# A two-helix minibinder against a bacterial cyclic nucleotide-binding domain

The binder covers a mostly helical surface of a bacterial cyclic nucleotide-binding domain-containing protein. This surface consists of a long stretch near the target's C-terminus, where leucines and valines lie among charged and polar side chains, together with a neighboring short helix and an acidic loop.

Target sequence: MSTNENQLPAQGFLASLADHEREALHRLGEELSFGEAEPVIQEGTSQDHLYVLLKGRCKVLQKHVAPAVTAWLEEGDSFGEVNLFDLEQQGASASVQGAENIVVWRIDRNSLNTFIASHPDASLRLVVGLATLLSKRLRSVNEHVKKMSVWTRS

Starting binder sequence: MSFFDYSKFSEEEILKFFEDFLKADKETEENLKKFNVENPYYKKLFKAVAALFKLAFKLYKKRR

In silico complex, binder last:
């Protein structure tokens, strides 16, 4: 009998997975807690996990962009996947830290590959879900750029 | 009854997702250039999405 929260939310890229598929995926990763402003991912450092925010809010920061906060993450959002699928392993492209005390779930590349091998049908749905989510984030970058342009005009 | 059926991810649907992605990419590139904004995250984001679509097509063909 489980005494902990051990279900992934049916949100984002996970929305297309059945309950037992999310449970199987969850078992291949781990839950971690972070304090407010404690970094989960530091820009430029090595990073090989996919994360899902389970509780609290996170902010995304980049040194080369003004303002430095480039996105906010809410419960059910994923992050870290960009570097996971970057075969060049160039380090994290942004920092992610809690805006409050947070709980995340994470899975490394090898464990994700285990899931793909054992659940190929669910993995197709998962991968399409991730691709769709990241495409939405690309649109969010565009909207952020457009809003900054409007705000700097008199 | 399940509403989600992975057989509904036809090649046409996967290609539609990819096409929508490329349109969004083109728009974002144009605005970054127009406003002289550098965003290294954007480049990594594009590469990650492209890699995910390649994986999706591979998994789809494996099921056929």
């Amino acid at each position: 009998m489980s005494t902990n929260e051990n279900q992934l939310p049916a949100q984002g890229f996970l929305a297309s997975l059945a309950d037992h598929e999310r449970e199987a995926l969850h078992r291949l990763g781990e839950e971690l807690s972070f304090g407010e402003a404690e970094p989960v991912i530091q820009e430029g450092t090595s990073q090989d996990h996919l994360y899902v925010l389970l509780k609290g809010r996170c902010k995304v920061l980049q040194k080369h962009v003004a303002p430095a906060v480039t996105a906010w993450l809410e419960e059910g959002d994923s992050f870290g996947e960009v570097n996971l699928f970057d075969l060049e392993q160039q380090g994290a492209s942004a920092s992610v830290q809690g805006a409050e005390n947070i709980v995340v779930w994470r899975i490394d590349r090898n464990s994700l590959n285990t899931f793909i091998a054992s659940h190929p049908d669910a993995s197709l749905r998962l991968v399409v879900g991730l691709a769709t989510l990241l495409s939405k984030r690309l649109r969010s970058v565009n909207e952020h750029v457009k809003k900054m342009s409007v705000w700097t005009r008199s | 009854m399940s509403f989600f059926d992975y057989s509904k991810f036809s090649e046409e649907e996967i290609l539609k997702f990819f096409e929508d992605f490329l349109k969004a990419d083109k728009e974002t590139e144009e605005n970054l250039k127009k406003f002289n904004v550098e965003n290294p995250y954007y480049k990594k984001l594009f590469k990650a999405v492209a890699a995910l679509f390649k994986l999706a097509f591979k998994l789809y063909k494996k099921r056929r």

The binder has 64 residues, arranged as an N-terminal loop and two helices. Higher residue numbers therefore belong to the target, while lower ones belong to the binder unless stated otherwise. All structures and binding effects described here are computed predictions, not measurements. Each design is built on the incumbent, the best design up to that point, and compared with it.

## Helix 1 and the C-terminal part of helix 2

L32E+F35S, in helix 1, is predicted to be deleterious. Phe35 originally rests against the target's Val145 and Ser149, while Leu32 grazes Val145. Serine only brushes Ser149 and Arg153, and glutamate finds no lasting partner. Losing nonpolar cover over Val145 is a plausible cause, though the two replacements cannot be separated.

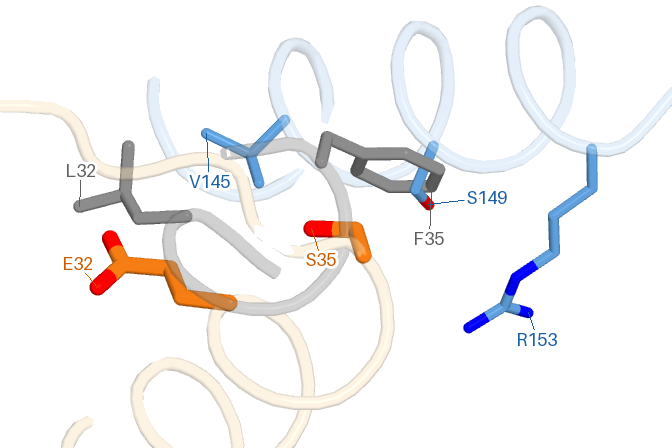
L32E+F35S near the target's Val145, Ser149 and Arg153, with old side chains in gray, new ones in orange and target residues in blue. These views use one predicted model apiece and draw its polar contacts as dashes; the text counts only contacts that most of the models share.

A24D+L59K ranks far worse, and the complex can no longer be modelled with confidence. In the incumbent, Ala24 of helix 1 lies just within reach of Leu138 and Arg139, and Leu59 of helix 2 sits against Ser123 and Leu124. Both replacements bring a charge next to a target leucine, so either could be responsible.

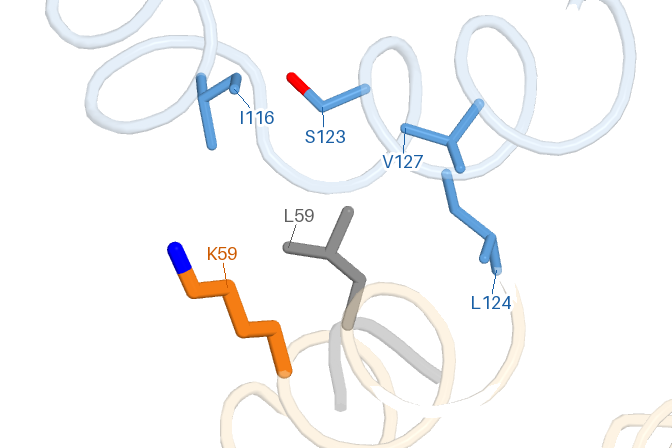
L59K with the target's Ile116, Ser123, Leu124 and Val127.

For D20Q+F21Y, in helix 1, the predicted effect is negative. Gln20 skims Arg139 as the aspartate does, and Tyr21 keeps the phenylalanine's contact with Leu138. Elsewhere, Leu52 gains a contact with Leu134. These contacts do not explain the decline, although the pair does remove a negative charge near an arginine and add a hydroxyl near a leucine.

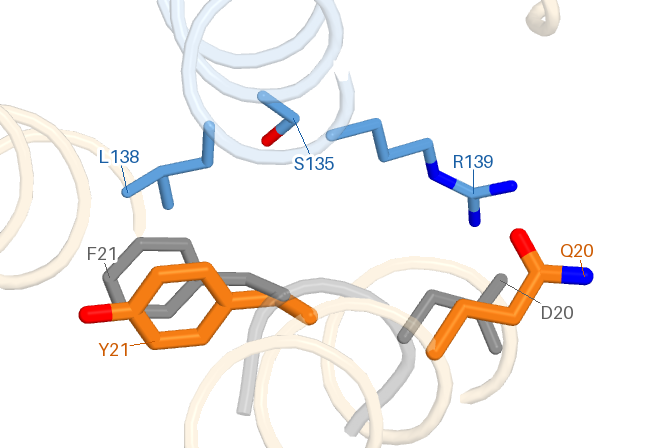
D20Q+F21Y beside the target's Ser135, Leu138 and Arg139.

D25S is predicted to boost binding and becomes the incumbent. Both aspartate and serine make only glancing contact with Leu138 from this helix 1 position, but a small neutral side chain may be easier to accommodate there than a carboxylate. The benefit could also be indirect: Phe4 now reaches Val128, and Lys34 no longer sits close to the like charge of Arg153.

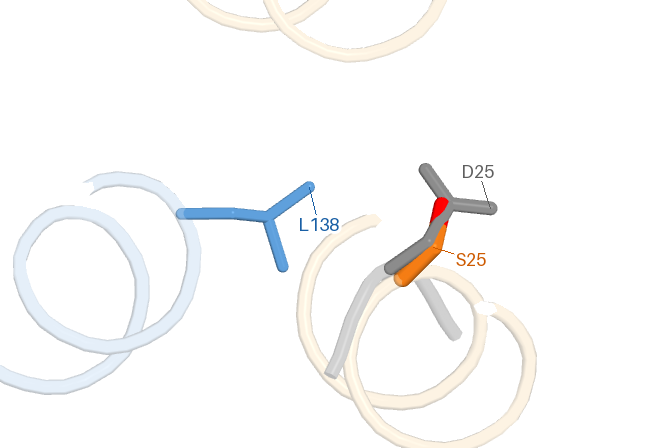
D25S next to the target's Leu138.

## The middle of helix 2 and the ends of the interface

F53Q ranks worse than this new incumbent. Phe53 in helix 2 covers the target's Ala131, whereas glutamine makes no persistent contact. Phe4 also loses Val128, although Tyr41 picks up Ser93. The small methyl group of Ala131 probably leaves room that a broad hydrophobic ring fills better than a flexible amide.

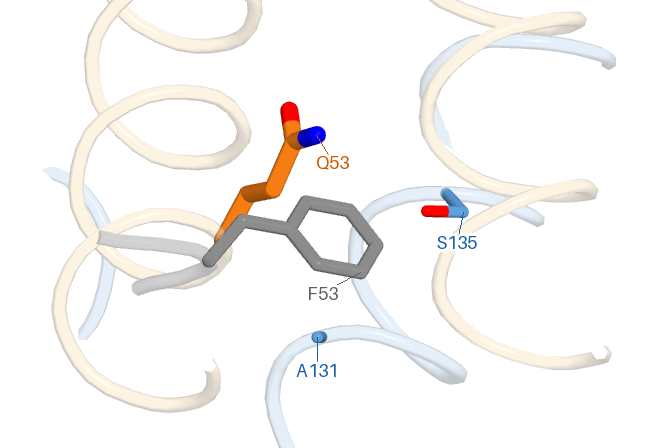
F53Q with the target's Ala131 and Ser135.

L59A is predicted to diminish binding sharply. Leucine touches both Ser123 and Leu124, while alanine retains only Leu124. Since no charge is introduced, the result suggests that this end of helix 2 needs nonpolar bulk. It also makes L59K a credible contributor to the earlier loss, without clearing A24D.

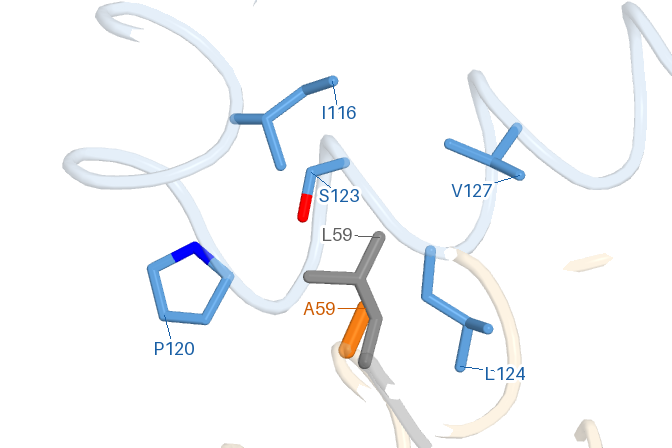
L59A among the target's Ile116, Pro120, Ser123, Leu124 and Val127.

T28S+F35Y, back in helix 1, is computed to be unfavorable. Serine preserves the threonine's contact with Asn142, and tyrosine touches Val145 as well as Ser149, the phenylalanine's only steady partner in the incumbent. No lost contact accounts for the result, and it cannot be assigned to either the missing methyl or the added hydroxyl.

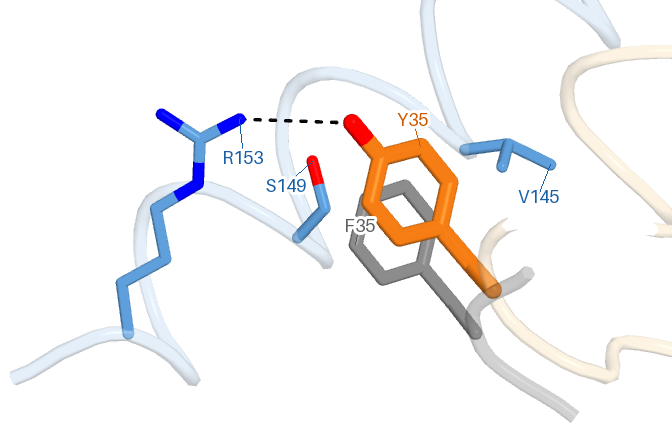
F35Y beside the target's Val145, Ser149 and Arg153.

The predicted effect of F53D is strongly negative. With aspartate replacing the ring over Ala131, no reliable binding arrangement emerges. Both polar replacements at this position thus fare poorly, the charged one more so, as expected if the site is hydrophobic and a carboxylate must give up water to enter it.

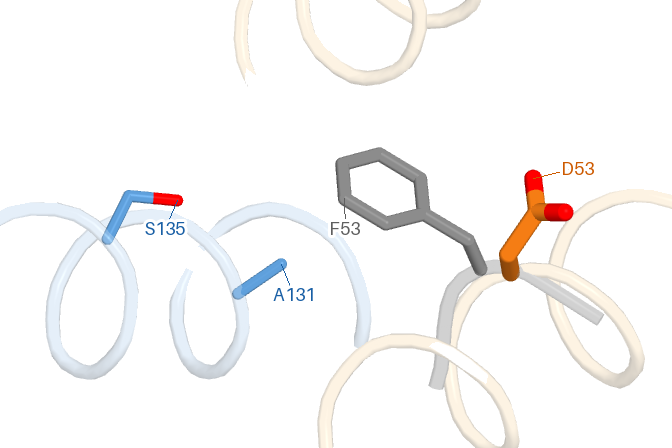
F53D near the target's Ala131 and Ser135.

## Helix 2 and the acidic loop

K47R is predicted to be beneficial and is carried forward alongside D25S. Lys47 forms a salt bridge with Glu88 in the starting model but has no stable partner in the incumbent. Arginine lies against both Asp86 and Glu88 and forms salt bridges with them, probably because its broad guanidinium group can span neighboring carboxylates. Nearby, Lys44 gains contact with Asp86, and Ala48 with Phe85.

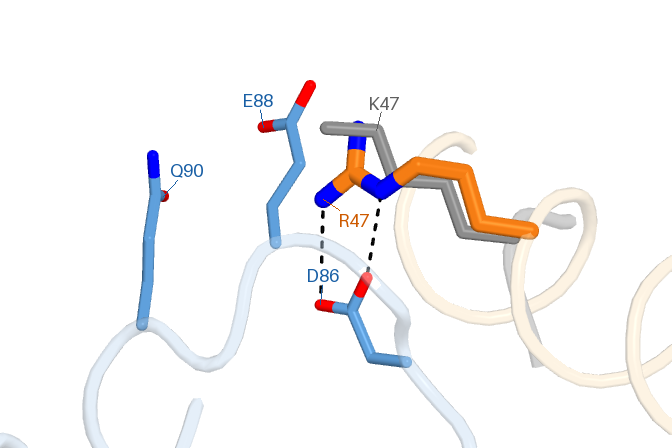
K47R facing the target's Asp86, Glu88 and Gln90.

With L52V, the design ranks far worse. Leu52 occupies a hydrophobic pocket formed by Phe85, Val127, Leu130 and Ala131. Valine touches the same residues, so the identity of the partners does not explain the drop. Being shorter and branched at the beta carbon, it may fill the pocket less well, and it generally favors helices less than leucine does.

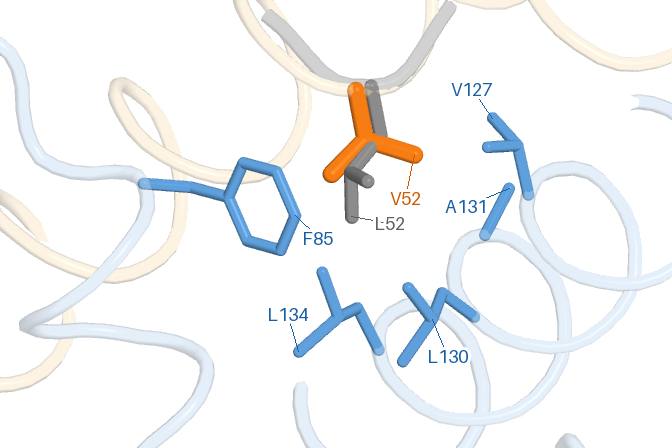
L52V among the target's Phe85, Val127, Leu130, Ala131 and Leu134.

R63L, at the end of helix 2, is predicted to be neutral, and the incumbent stays. Arginine contacts Asp121 and Leu124, forming a salt bridge with the former. Leucine gives up that bridge but keeps both neighbors and adds Pro120. At this edge of the interface, extra nonpolar contact may roughly offset the lost ion pair.

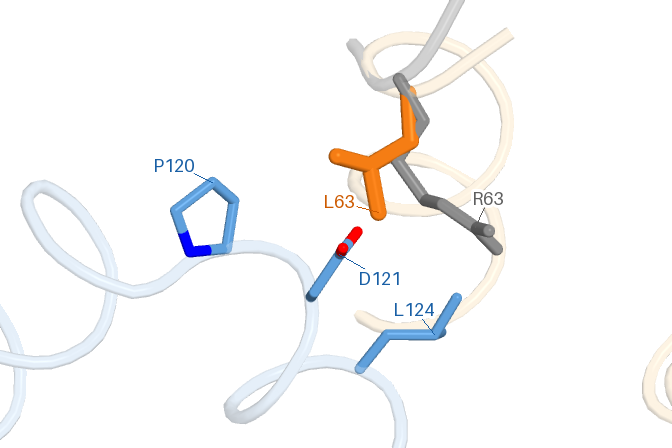
R63L with the target's Pro120, Asp121 and Leu124.

A51S ranks about the same as the incumbent and is not adopted. Alanine leans on Leu87, whereas serine forms a hydrogen bond to the backbone of Phe85. This looks like an even trade of a small hydrophobic contact for a polar one.

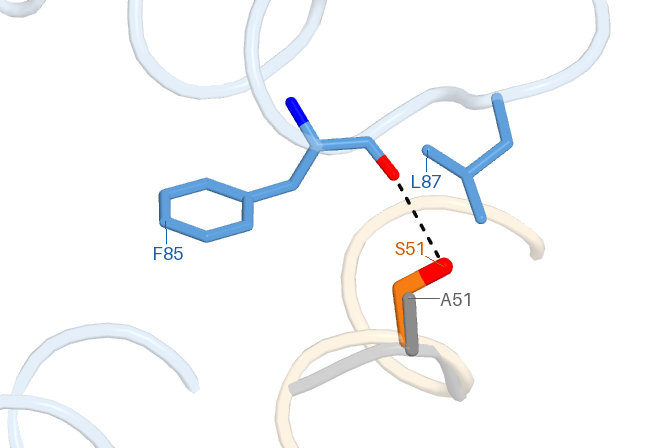
A51S beside the target's Phe85 and Leu87.

L45Q is computed to be unfavorable. Leu45 nestles against Leu134, Arg137 and Leu138. Glutamine keeps Leu138 and reaches Val82 but loses the other two, and several surrounding contacts rearrange, with Arg47 no longer lying against Asp86. A polar amide appears to be a poor substitute on this leucine-rich stretch of the target.

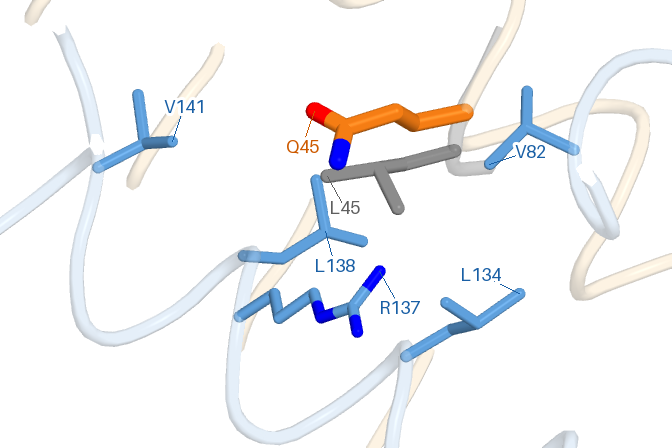
L45Q among the target's Val82, Leu134, Arg137, Leu138 and Val141.

## The long target helix and the binder's N-terminal loop

F21T+A48V is predicted to be strongly deleterious. Phe21 spans Ser135 and Leu138 in the incumbent, but threonine reaches only Ser135. Valine keeps the contacts of Ala48 with Val82 and Phe85 and adds Asp86. Meanwhile, Lys44 loses its salt bridge to Asp86, and Asn31 its hydrogen bond to Asn142. Either less cover over Leu138 or crowding near the acidic loop could be the cause.

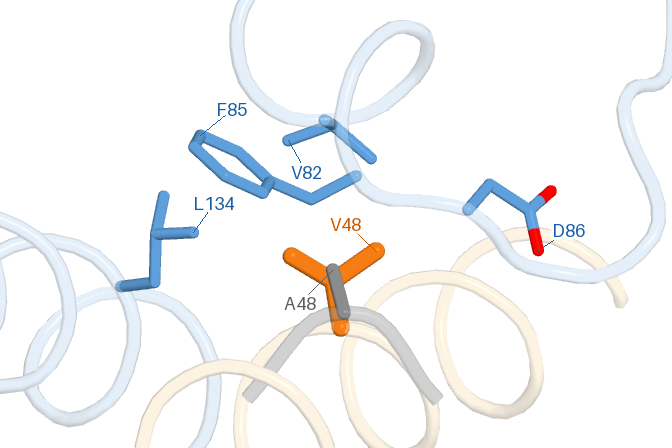
A48V with the target's Val82, Phe85, Asp86 and Leu134.

F4L+L52I ranks far worse. In the N-terminal loop, Phe4 rests on Val128, whereas leucine only grazes the target's Glu21 and Arg125. In the pocket, isoleucine keeps Phe85, Val127 and Ala131 but misses Leu130. Each replacement gives up a hydrophobic contact, and this design alone cannot apportion the cost.

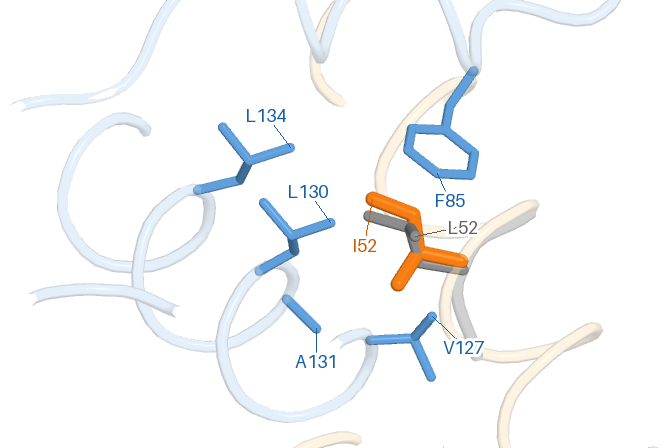
L52I in the pocket of the target's Phe85, Val127, Leu130, Ala131 and Leu134.

L32V is predicted to diminish binding. In the incumbent, Leu32 of helix 1 sits firmly against Val145, which the shorter valine scarcely reaches. New contacts of Thr28 with Leu138 and Phe35 with Val145 do not make up for it. Reach and hydrophobicity both seem useful here, which also fits the earlier design containing L32E.

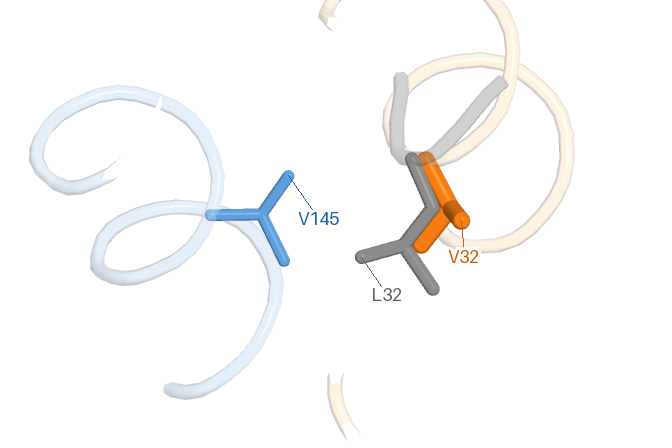
L32V next to the target's Val145.

For L52I alone, the predicted effect is negative. Leu130 again drops out of contact, and loop residues Tyr6 and Phe9 lose some of their hold on the target. Isoleucine has the same volume as leucine, so this result and L52V together suggest that beta branching suits the site poorly. The decline is smaller than for F4L+L52I, implying that F4L adds a cost in that pair.

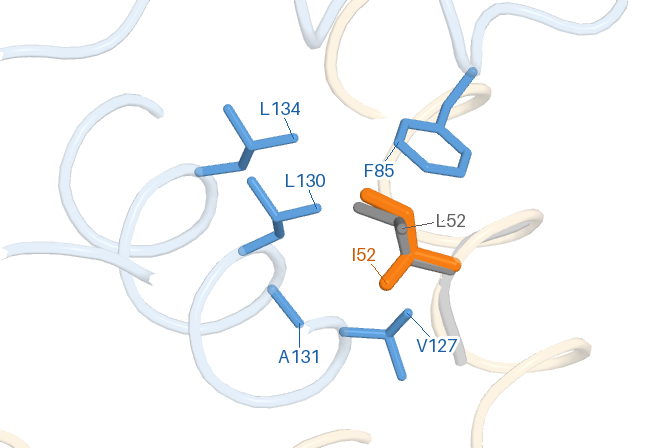
L52I on its own, with the target's Phe85, Val127, Leu130, Ala131 and Leu134.

S7G+A24L is computed to be favorable and becomes the incumbent. Ser7 has no consistent partner, but Gly7 forms a backbone hydrogen bond to Arg125, perhaps helped by glycine's conformational freedom. Where Ala24 hardly reaches Leu138 and Arg139, leucine settles against both and against Ser135. Thr28 gains a hydrogen bond to Asn142, while Phe21 and Ser25 lose contact with Leu138, and Glu27 approaches the like-charged Glu143. Both replacements make plausible gains, and neither is tested alone.

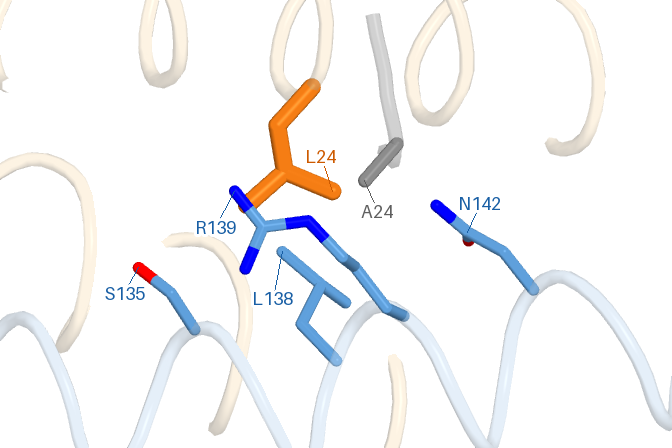
A24L with the target's Ser135, Leu138, Arg139 and Asn142.

## The resulting interface

The best design overall carries S7G+A24L+D25S+K47R. It ranks far better than the starting design, and its interface is predicted with confidence.

Final binder sequence: MSFFDYGKFSEEEILKFFEDFLKLSKETEENLKKFNVENPYYKKLFRAVAALFKLAFKLYKKRR

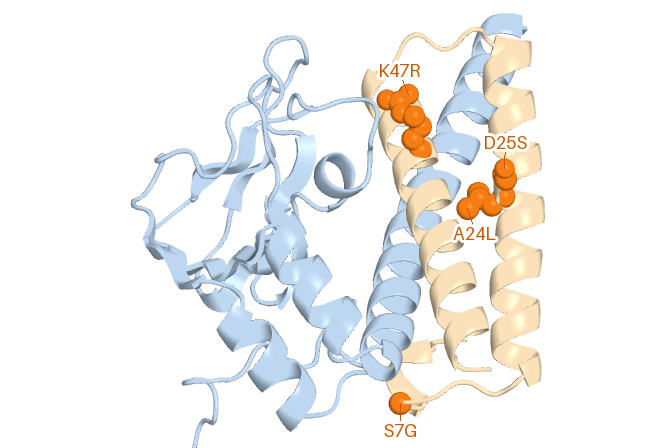
The whole final complex, with the target in pale blue, the binder in pale orange and side chains that differ from the start as orange spheres.

## What the target wants from a binder

The predictions favor a well-fitted hydrophobic face on helix 2. It has leucine at position 52 for the pocket around the target's Phe85 and Leu130, leucine at 59 against Ser123 and Leu124, leucine at 45 against Leu134 and Leu138, and phenylalanine at 53 over Ala131. At the target's acidic loop, arginine at 47 is preferred to lysine and pairs with Asp86 and Glu88, supported by Lys44.

On helix 1, the predictions favor leucine at 32 near Val145 and serine over aspartate at 25. Leucine at 24, covering Leu138, and glycine at loop position 7, bonding to Arg125, are supported as a pair. Phe4, Phe21, Phe35 and Ala48 are reasonable to keep, although the evidence comes only from combined replacements. Positions 51 and 63 tolerate the alternatives tried.

The changes to avoid, on these predictions, are polar side chains at 45 or 53, especially aspartate at 53, shorter ones at 32 or 59, and beta-branched ones at 52, even when the replacement touches the same target residues.